# Reshaping a nanobody interface on a CUB domain-containing protein

The starting design was a 122-residue nanobody (VHH) that sat with CDR3 along a strand of its target, a CUB domain-containing protein from a Verrucomicrobiota bacterium. All structures and outcomes here came from computation, not from an assay.

Target sequence: MKNRKNILTYIVAALSILVTSASSSPAAPAQTYHGTLTGGTFFCGGNPVPVFTVTGNWNVSIDPATPAQVTLNVFYDGSHHLSFGYNALVLVSSSGGVYVFAGFGDSATATLDTTMAPATFSWHVELGGGCPPEHPYDSLTFFGLASRGGG

Starting nanobody: EVQLQASGGGFVQPGGSLRLSCAASGATFGNGKMGWFRQAPGKEREFVSAIGLGGDGKHYYADSVKGRFTISRDNSKNTVYLQMNSLRAEDTATYYCAWELFSYDRGLTVYWGQGTQVTVSS

In silico complex, binder last:
């Protein structure tokens, strides 16, 4: 029950572009942005980890009835793949079409800049647990561009 | 399957104290971050506090609870605690435990527990 309802708060704060009049009309539809990844950076203890290619896709879903979510499929350096499904975003700032969301305090951040054409996306996350050999990084940042409709 | 069991909510007078517990299973406990969010009726869900379970052990607090709430962990019981002191009426909410986990095959995922109600009223 609770999980279905935790999103309502983010939606009112996050989507100033979904300005609705104070009417009794049906709930506004979910707003989704999506696109491709254009790059990324990997770090261990503040030191860059060499990563030469980053591709993939991203999606940000903002819905009056559900939490803001970010989903990524990341491919780096050939055969490596990471996926993300993160549904704990809270809007922390909104100014002139630039939206910043944060999760678990400041340990995860998504930025959507709708003033750009195409709109730009970034996702930053700090992973707990250090830099073990099987994934020798403790923070990641990815950058992307929105796709035009029909995608 | 990851499961989170939150408990410890209840009815308390202003100025009182409660301790919330979140017991976790279904993954290695020393991974990621665990914490608490809360949601009052008619308000957005907001972050309360979190603690790193792995190497950094970092503690996180929302400004509204800093100095009154303390988060801690007991790795032997796979449990995170939120000690809430000096409670105020505005702390009334459903409190949700969440576990942010990283794994190579699933990436970064957030798992949510059931809520526990905290009511602060005179």
């Amino acid at each position: 029950m609770k999980n279905r309802k935790n999103i309502l708060t983010y939606i009112v704060a996050a989507l100033s572009i979904l300005v609705t009049s104070a009417s009794s009309s049906p709930a506004a539809p979910a707003q989704t942005y999506h696109g491709t990844l254009t790059g990324g950076t990997f770090f261990c203890g503040g030191n860059p980890v060499p990563v030469f290619t980053v591709t993939g896709n991203w999606n940000v879903s903002i819905d009056p009835a559900t939490p803001a979510q970010v989903t990524l499929n990341v491919f780096y350096d050939g055969s490596h793949h990471l996926s993300f499904g993160y549904n704990a975003l809270v809007l922390v700032s909104s100014s002139g079409g630039v939206y910043v969301f944060a999760g678990f305090g400041d340990s995860a951040t998504a930025t959507l800049d709708t003033t750009m054409a195409p709109a730009t996306f970034s996702w930053h996350v700090e992973l707990g647990g250090g830099c073990p050999p099987e994934h020798p990084y403790d923070s990641l940042t990815f950058f992307g561009l929105a796709s035009r409709g029909g995608g | 399957e990851v499961q989170l069991q939150a408990s410890g909510g209840g009815f308390v007078q202003p100025g009182g104290s409660l301790r919330l517990s979140c017991a976790a299973s279904g993954a290695t406990f020393g991974n990621g971050k665990m914490g608490w969010f809360r949601q009052a009726p008619g308000k957005e869900r907001e972050f309360v506090s979190a603690i790193g379970l792995g190497g950094d052990g970092k503690h996180y607090y929302a400004d509204s609870v800093k100095g009154r709430f303390t988060i801690s962990r007991d790795n032997s019981k796979n449990t995170v605690y939120l000690q809430m002191n000096s409670l105020r009426a505005e702390d009334t909410a459903t409190y949700y435990c969440a576990w942010e986990l990283f794994s190579y095959d699933r990436g970064l995922t957030v798992y949510w527990g059931q809520g526990t109600q905290v009511t602060v009223s005179s």

Numbering is sequential along each chain, not an antibody scheme. The binder's Gly107 and Leu108 made backbone hydrogen bonds with the target's Ser83 and Gly85 stretch. Binder residues Phe37, Phe47, Ala50, Ala98, Glu100 and Val110 surrounded the target's Phe104. Each mutant was built on, and compared with, the best design so far.

## CDR3 and the target's Ser83 strand

The first mutant, p.Gly55Asp + p.Arg106Gly, was predicted to stick to the target more tightly and was kept. Neither position had much contact before or after, but the binder shifted, its Trp112 reaching the target's Pro67 while its Tyr104 lost a hydrogen bond to His80. Glycine may have freed CDR3 to settle differently, though neither replacement was tested alone.

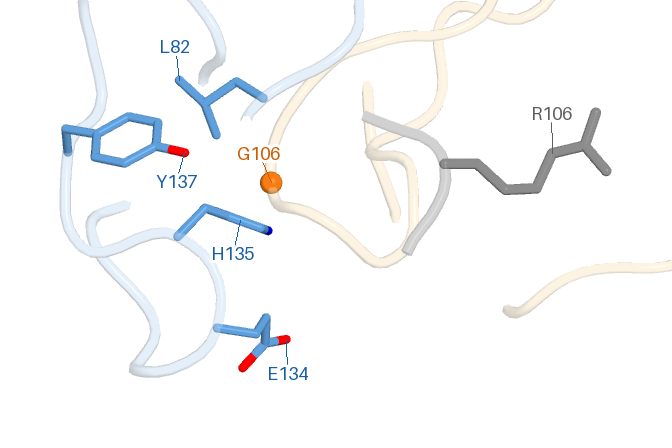
Binder p.Arg106Gly near target Leu82, His135 and Tyr137, with the old binder overlaid on the new pose (old side chain gray, new orange, target residues blue). The close-ups each come from a single predicted structure, whose polar contacts are dashed; the text goes by what most predictions agree on, which may be fewer bonds.

In the p.Glu100Leu + p.Asp105Leu mutant, the predicted bond with the target was far weaker. In CDR3, Leu100 still lay against the target's Tyr86 and Phe104 but could not reproduce glutamate's hydrogen bond to Tyr86. Position 105 had no steady contact either way, making that lost bond the likelier cause.

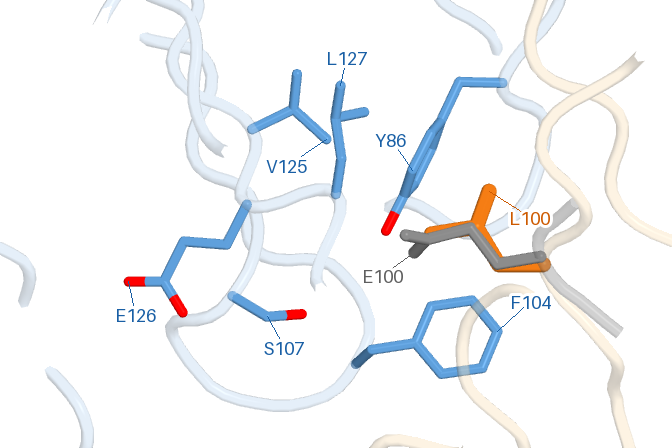
Binder p.Glu100Leu beside target Tyr86 and Phe104.

For p.Gly52Phe + p.Leu108Ser, our calculations indicated more favorable complex formation, and both were carried forward. Where glycine had offered no steady contact, Phe52 in CDR2 covered the target's Ser107 and Glu126 through Gly128. Binder Ser108 gave up leucine's contact with the target's Tyr86 but kept the backbone bonds to Ser83 and Gly85. The added aromatic surface plausibly helped, although the credit belongs to the pair.

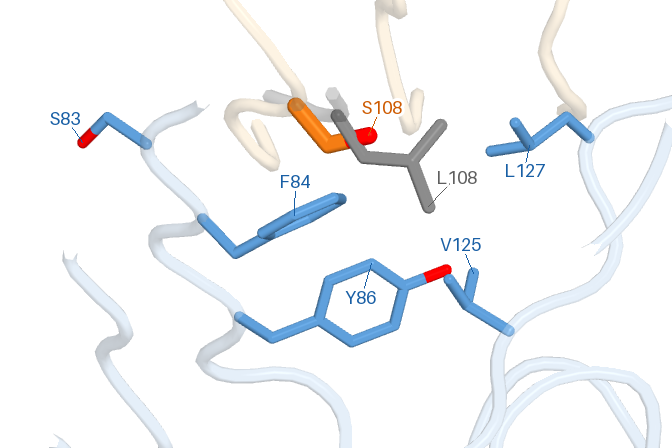
Binder p.Leu108Ser beside target Ser83, Phe84 and Tyr86.

With p.Gly107Ser, the modelled grip on the target loosened. The serine added hydrogen bonds to the target's Ser83, which glycine had only grazed. However, binder Tyr104 lost contact with the target's Pro132 and His135, and binder Lys33 lost a bond to Tyr86. A side chain here may have disturbed the loop more than its new bonds repaid.

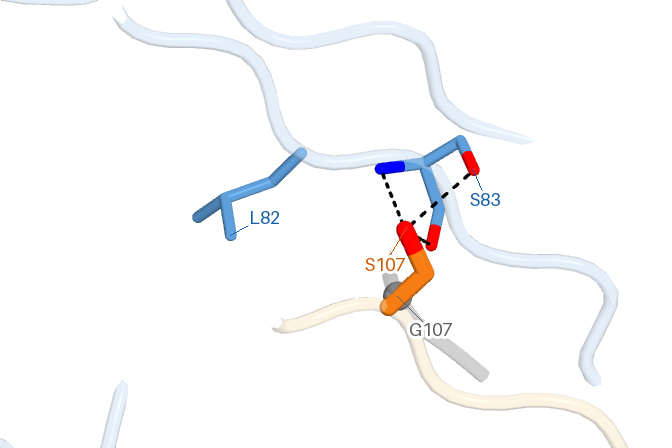
Binder p.Gly107Ser beside target Leu82 and Ser83.

## CDR1, CDR2 and the face around the target's Phe104

The computed outcome of p.Phe52Tyr + p.Gly107Asp was a greatly destabilized complex. No reliable binding arrangement emerged, so there were no new contacts to read. The added hydroxyl might have been awkward near the target's Glu126, but losing Gly107 was also suspect, given the serine result.

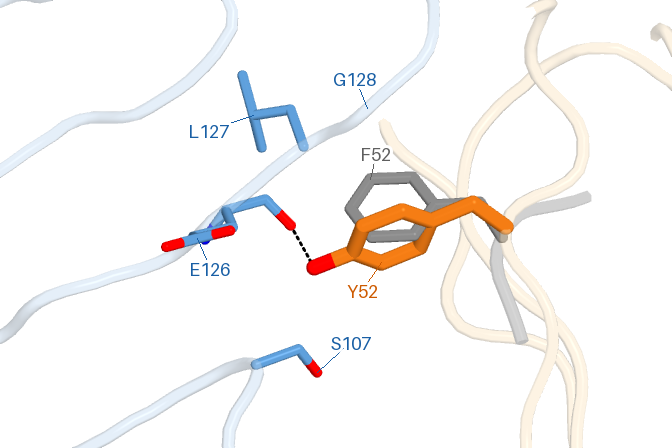
Binder p.Phe52Tyr with target Ser107, Glu126, Leu127 and Gly128.

The predicted interaction between the target and the p.Lys58Gln + p.Gly106Ser mutant was essentially unaffected, and the pair was not adopted. Gln58 in CDR2 gave up lysine's salt bridge to the target's Glu126, while binder Ser106 preserved a backbone bond to Ser83. The salt bridge therefore looked dispensable, at least in this combination.

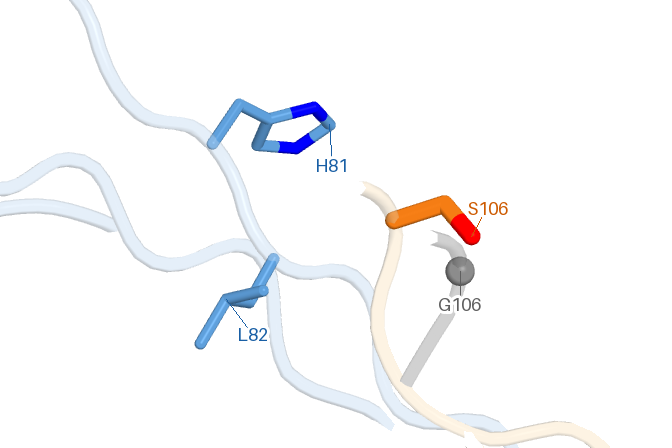
Binder p.Gly106Ser near target His81 and Leu82.

Put simply, p.Ala50Thr + p.Glu100Arg was expected to make the binder stick far less tightly. The model could not place it with confidence. Both original residues had touched the target's Phe104, so added bulk could have crowded that ring, and arginine also reversed the charge of the residue bonded to the target's Tyr86.

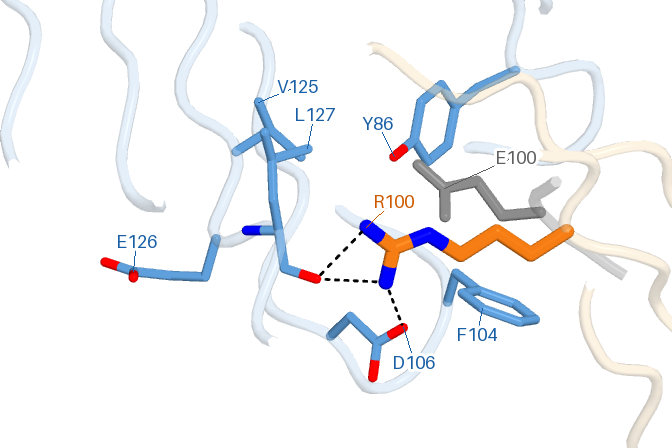
Binder p.Glu100Arg with target Tyr86, Phe104 and Glu126.

With p.Ala50Ile alone, the computed bond was far weaker than in the best design so far, again without a dependable pose. Alanine's methyl group had rested against the target's Phe104. Isoleucine is also nonpolar, so size and branching were the probable trouble, which would fit the threonine mutant too.

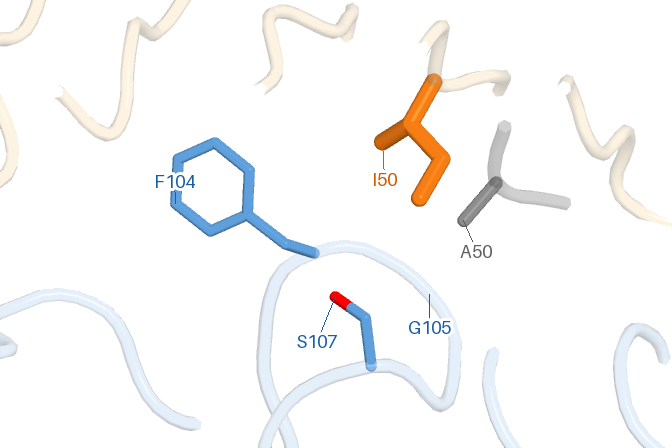
Binder p.Ala50Ile near target Phe104, Gly105 and Ser107.

Our calculations indicated that p.Lys33Val strongly disfavored complex formation, leaving the binder's position uncertain. From CDR1, lysine had lain along the target's Phe104 and Ser107 and hydrogen-bonded to Tyr86 and the Glu126 backbone. Valine presumably failed to substitute because it has neither the reach nor the amino group.

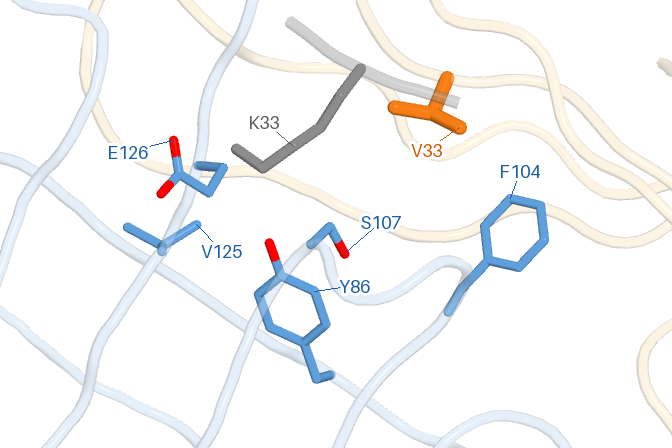
Binder p.Lys33Val among target Tyr86, Phe104, Ser107 and Glu126.

## The CDR3 tip and the target's Leu127 and His135

The predicted grip of the p.Phe102Ile mutant tightened, making it the best design so far. Isoleucine kept the contact with the target's Leu127, and the gains came nearby. The backbone of binder Tyr104 bonded to the target's His135, while binder Asp105 engaged Leu82 and the Ser83 backbone. The smaller hydrophobe seemingly let the loop reseat, outweighing the loss of Tyr104's packing and Lys33's bond to the target's Tyr86.

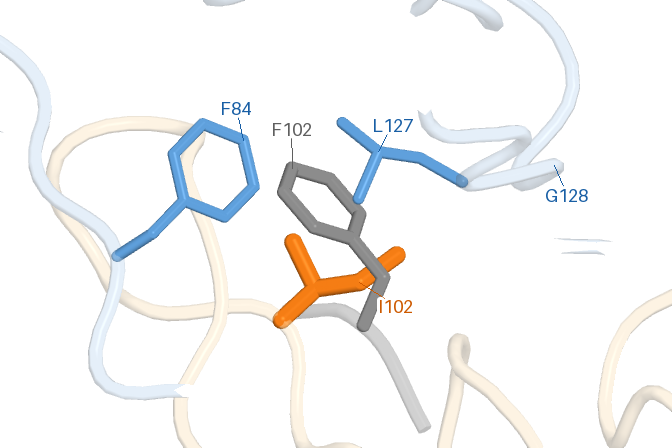
Binder p.Phe102Ile near target Phe84, Leu127 and Gly128.

For p.Gly54Phe + p.Gly106Ser, the modelled outcome was a less stable complex. Binder Phe54 found new contact with the target's Gly128 and Gly129, but the pose moved. Position 106 traded backbone bonds to the target's His135 and Tyr137 for one to Ser83, and binder Asp105 let go of Leu82 and the Ser83 backbone. Serine had been tolerated earlier, so either the reseated loop now needed glycine or Phe54 was responsible.

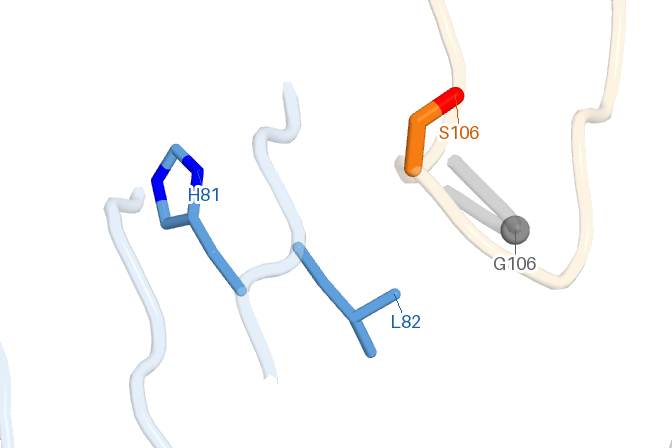
Binder p.Gly106Ser near target His81 and Leu82, with the old binder overlaid on the new pose.

With p.Ile102Asp + p.Ser103Pro, the predicted interaction suffered badly. Asp102 lost the contact with the target's Leu127, a poor partner for a carboxylate. Pro103 reached that leucine and the target's Phe84, but the binder shifted and lost its Lys58 salt bridge and Tyr104 backbone bond. Both the charge and proline's rigidity could have contributed.

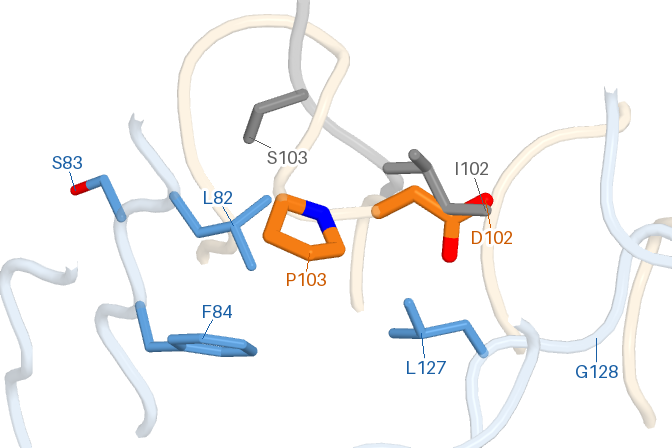
Binder p.Ile102Asp + p.Ser103Pro near target Phe84, Leu127 and Gly128.

In the model, p.Ser103Asp + p.Thr109Val left the binder sticking about as before, and it was not kept. Old and new residues alike only brushed the target, position 103 at His135 and position 109 at Gly85. Such marginal contact probably explained the tolerance.

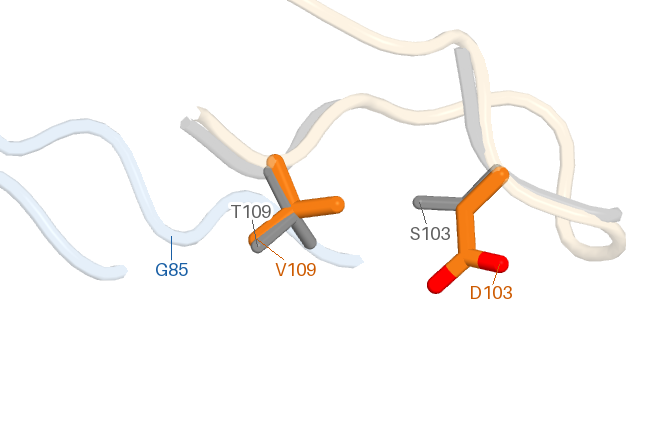
Binder p.Ser103Asp + p.Thr109Val with target Gly85.

## The flanks at the target's Glu126 and Tyr86

In the p.Lys58Ile mutant, the predicted bond was far weaker. The salt bridge to the target's Glu126 disappeared, the pose shifted, and binder Tyr60 lost its hydrogen bond to the same glutamate. Since the glutamine mutant had tolerated losing the bridge, the likelier problem was a branched, nonpolar side chain unsettling this polar patch.

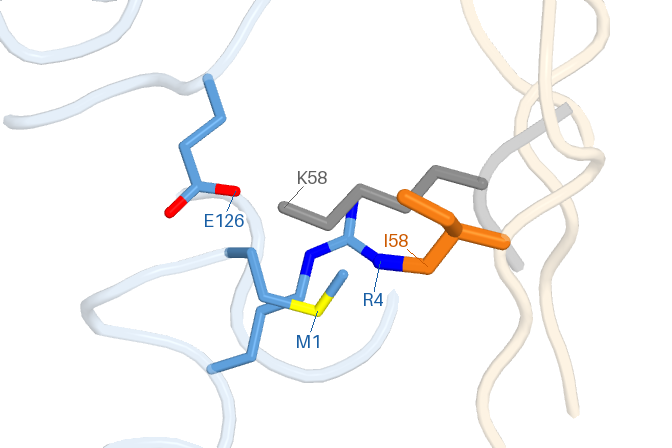
Binder p.Lys58Ile with target Met1, Arg4 and Glu126.

For p.Lys33Val + p.Gly107Pro, our calculations indicated much less favorable complex formation, with no trustworthy pose. Valine again removed the side chain that spanned the target's Phe104, Ser107 and Glu126. That replacement had been very damaging alone, so little could be learned about proline.

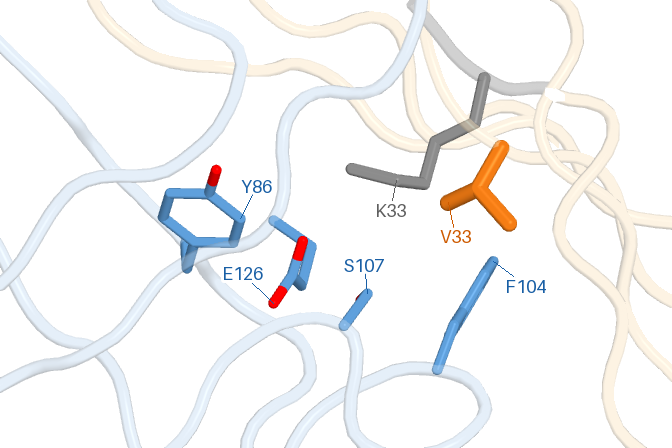
Binder p.Lys33Val near target Tyr86, Phe104, Ser107 and Glu126.

With p.Phe52Ile + p.Gly106Ser, the computed grip loosened sharply. Ile52 merely skimmed the target's Gly128, where the ring had covered both it and Glu126, and binder Tyr60 lost its Glu126 bond. Binder Ser106 again swapped the target's His135 and Tyr137 for Ser83. Both regions lost contacts, so the blame could not be divided.

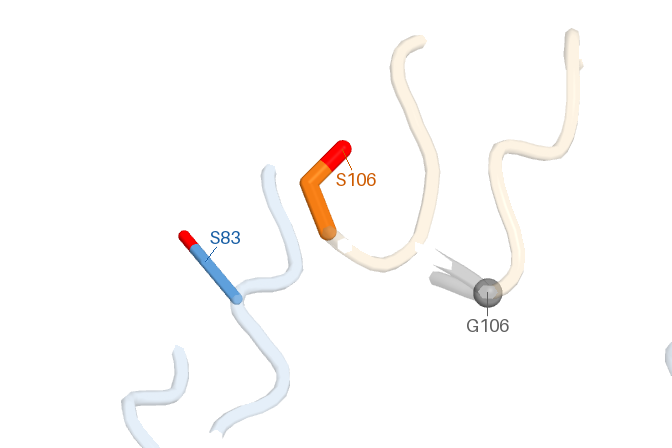
Binder p.Gly106Ser beside target Ser83, with the old binder overlaid on the new pose.

The predicted outcome of p.Gly106Arg + p.Val110Leu was a much less stable complex. Binder Leu110 still touched the target's Tyr86 and Phe104 but lost Ala88 and the backbone bond to Gly85. Binder Arg106 made the same backbone swap as serine, and in the shifted pose Asp105 released the target's Leu82 and Ser83. Either replacement could have pulled CDR3 out of alignment.

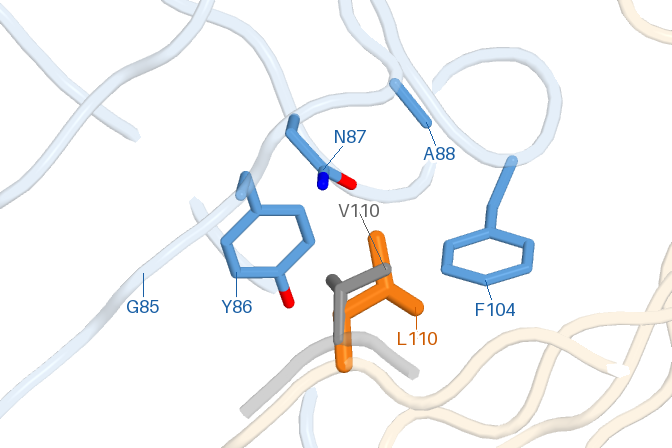
Binder p.Val110Leu among target Gly85, Tyr86, Ala88 and Phe104.

## What this target wants from a binder

The best design overall carried p.Gly52Phe + p.Gly55Asp + p.Phe102Ile + p.Arg106Gly + p.Leu108Ser. It had a confidently modelled interface and was predicted to bind far better than the start.

Final nanobody: EVQLQASGGGFVQPGGSLRLSCAASGATFGNGKMGWFRQAPGKEREFVSAIFLGDDGKHYYADSVKGRFTISRDNSKNTVYLQMNSLRAEDTATYYCAWELISYDGGSTVYWGQGTQVTVSS

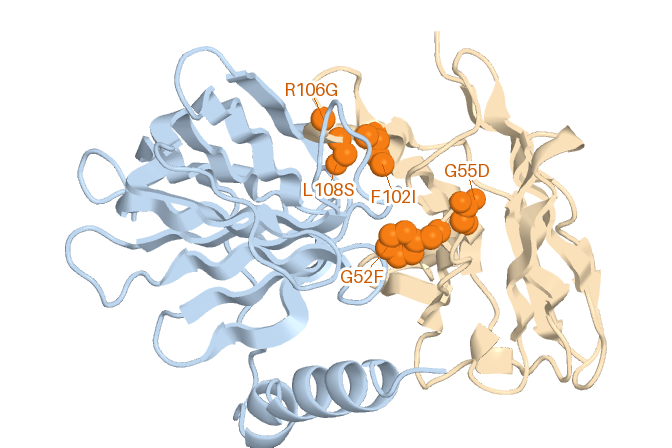
The whole final complex, with the target pale blue, the binder pale orange and side chains that differ from the start as orange spheres.

The predictions favored a close fit around the target's Phe104 and Tyr86: a small Ala50, a long, hydrogen-bonding Lys33 and, on evidence from paired replacements, Glu100 and Val110. The binder's framework residues Phe37, Phe47 and Trp112 completed this face but were never varied. Near the target's Glu126, the preference was for an aromatic Phe52 and a polar residue at 58, supported by Tyr60.

In CDR3, the predictions favored a compact hydrophobe at 102 against the target's Leu127, glycine at 107 and probably 106, and backbone pairing of 108 and 110 with the target's Ser83 to Gly85 strand. They argued against bulk at 50, nonpolar replacements at 33, 58 and probably 100, and extra local contacts gained at the expense of the loop's overall fit.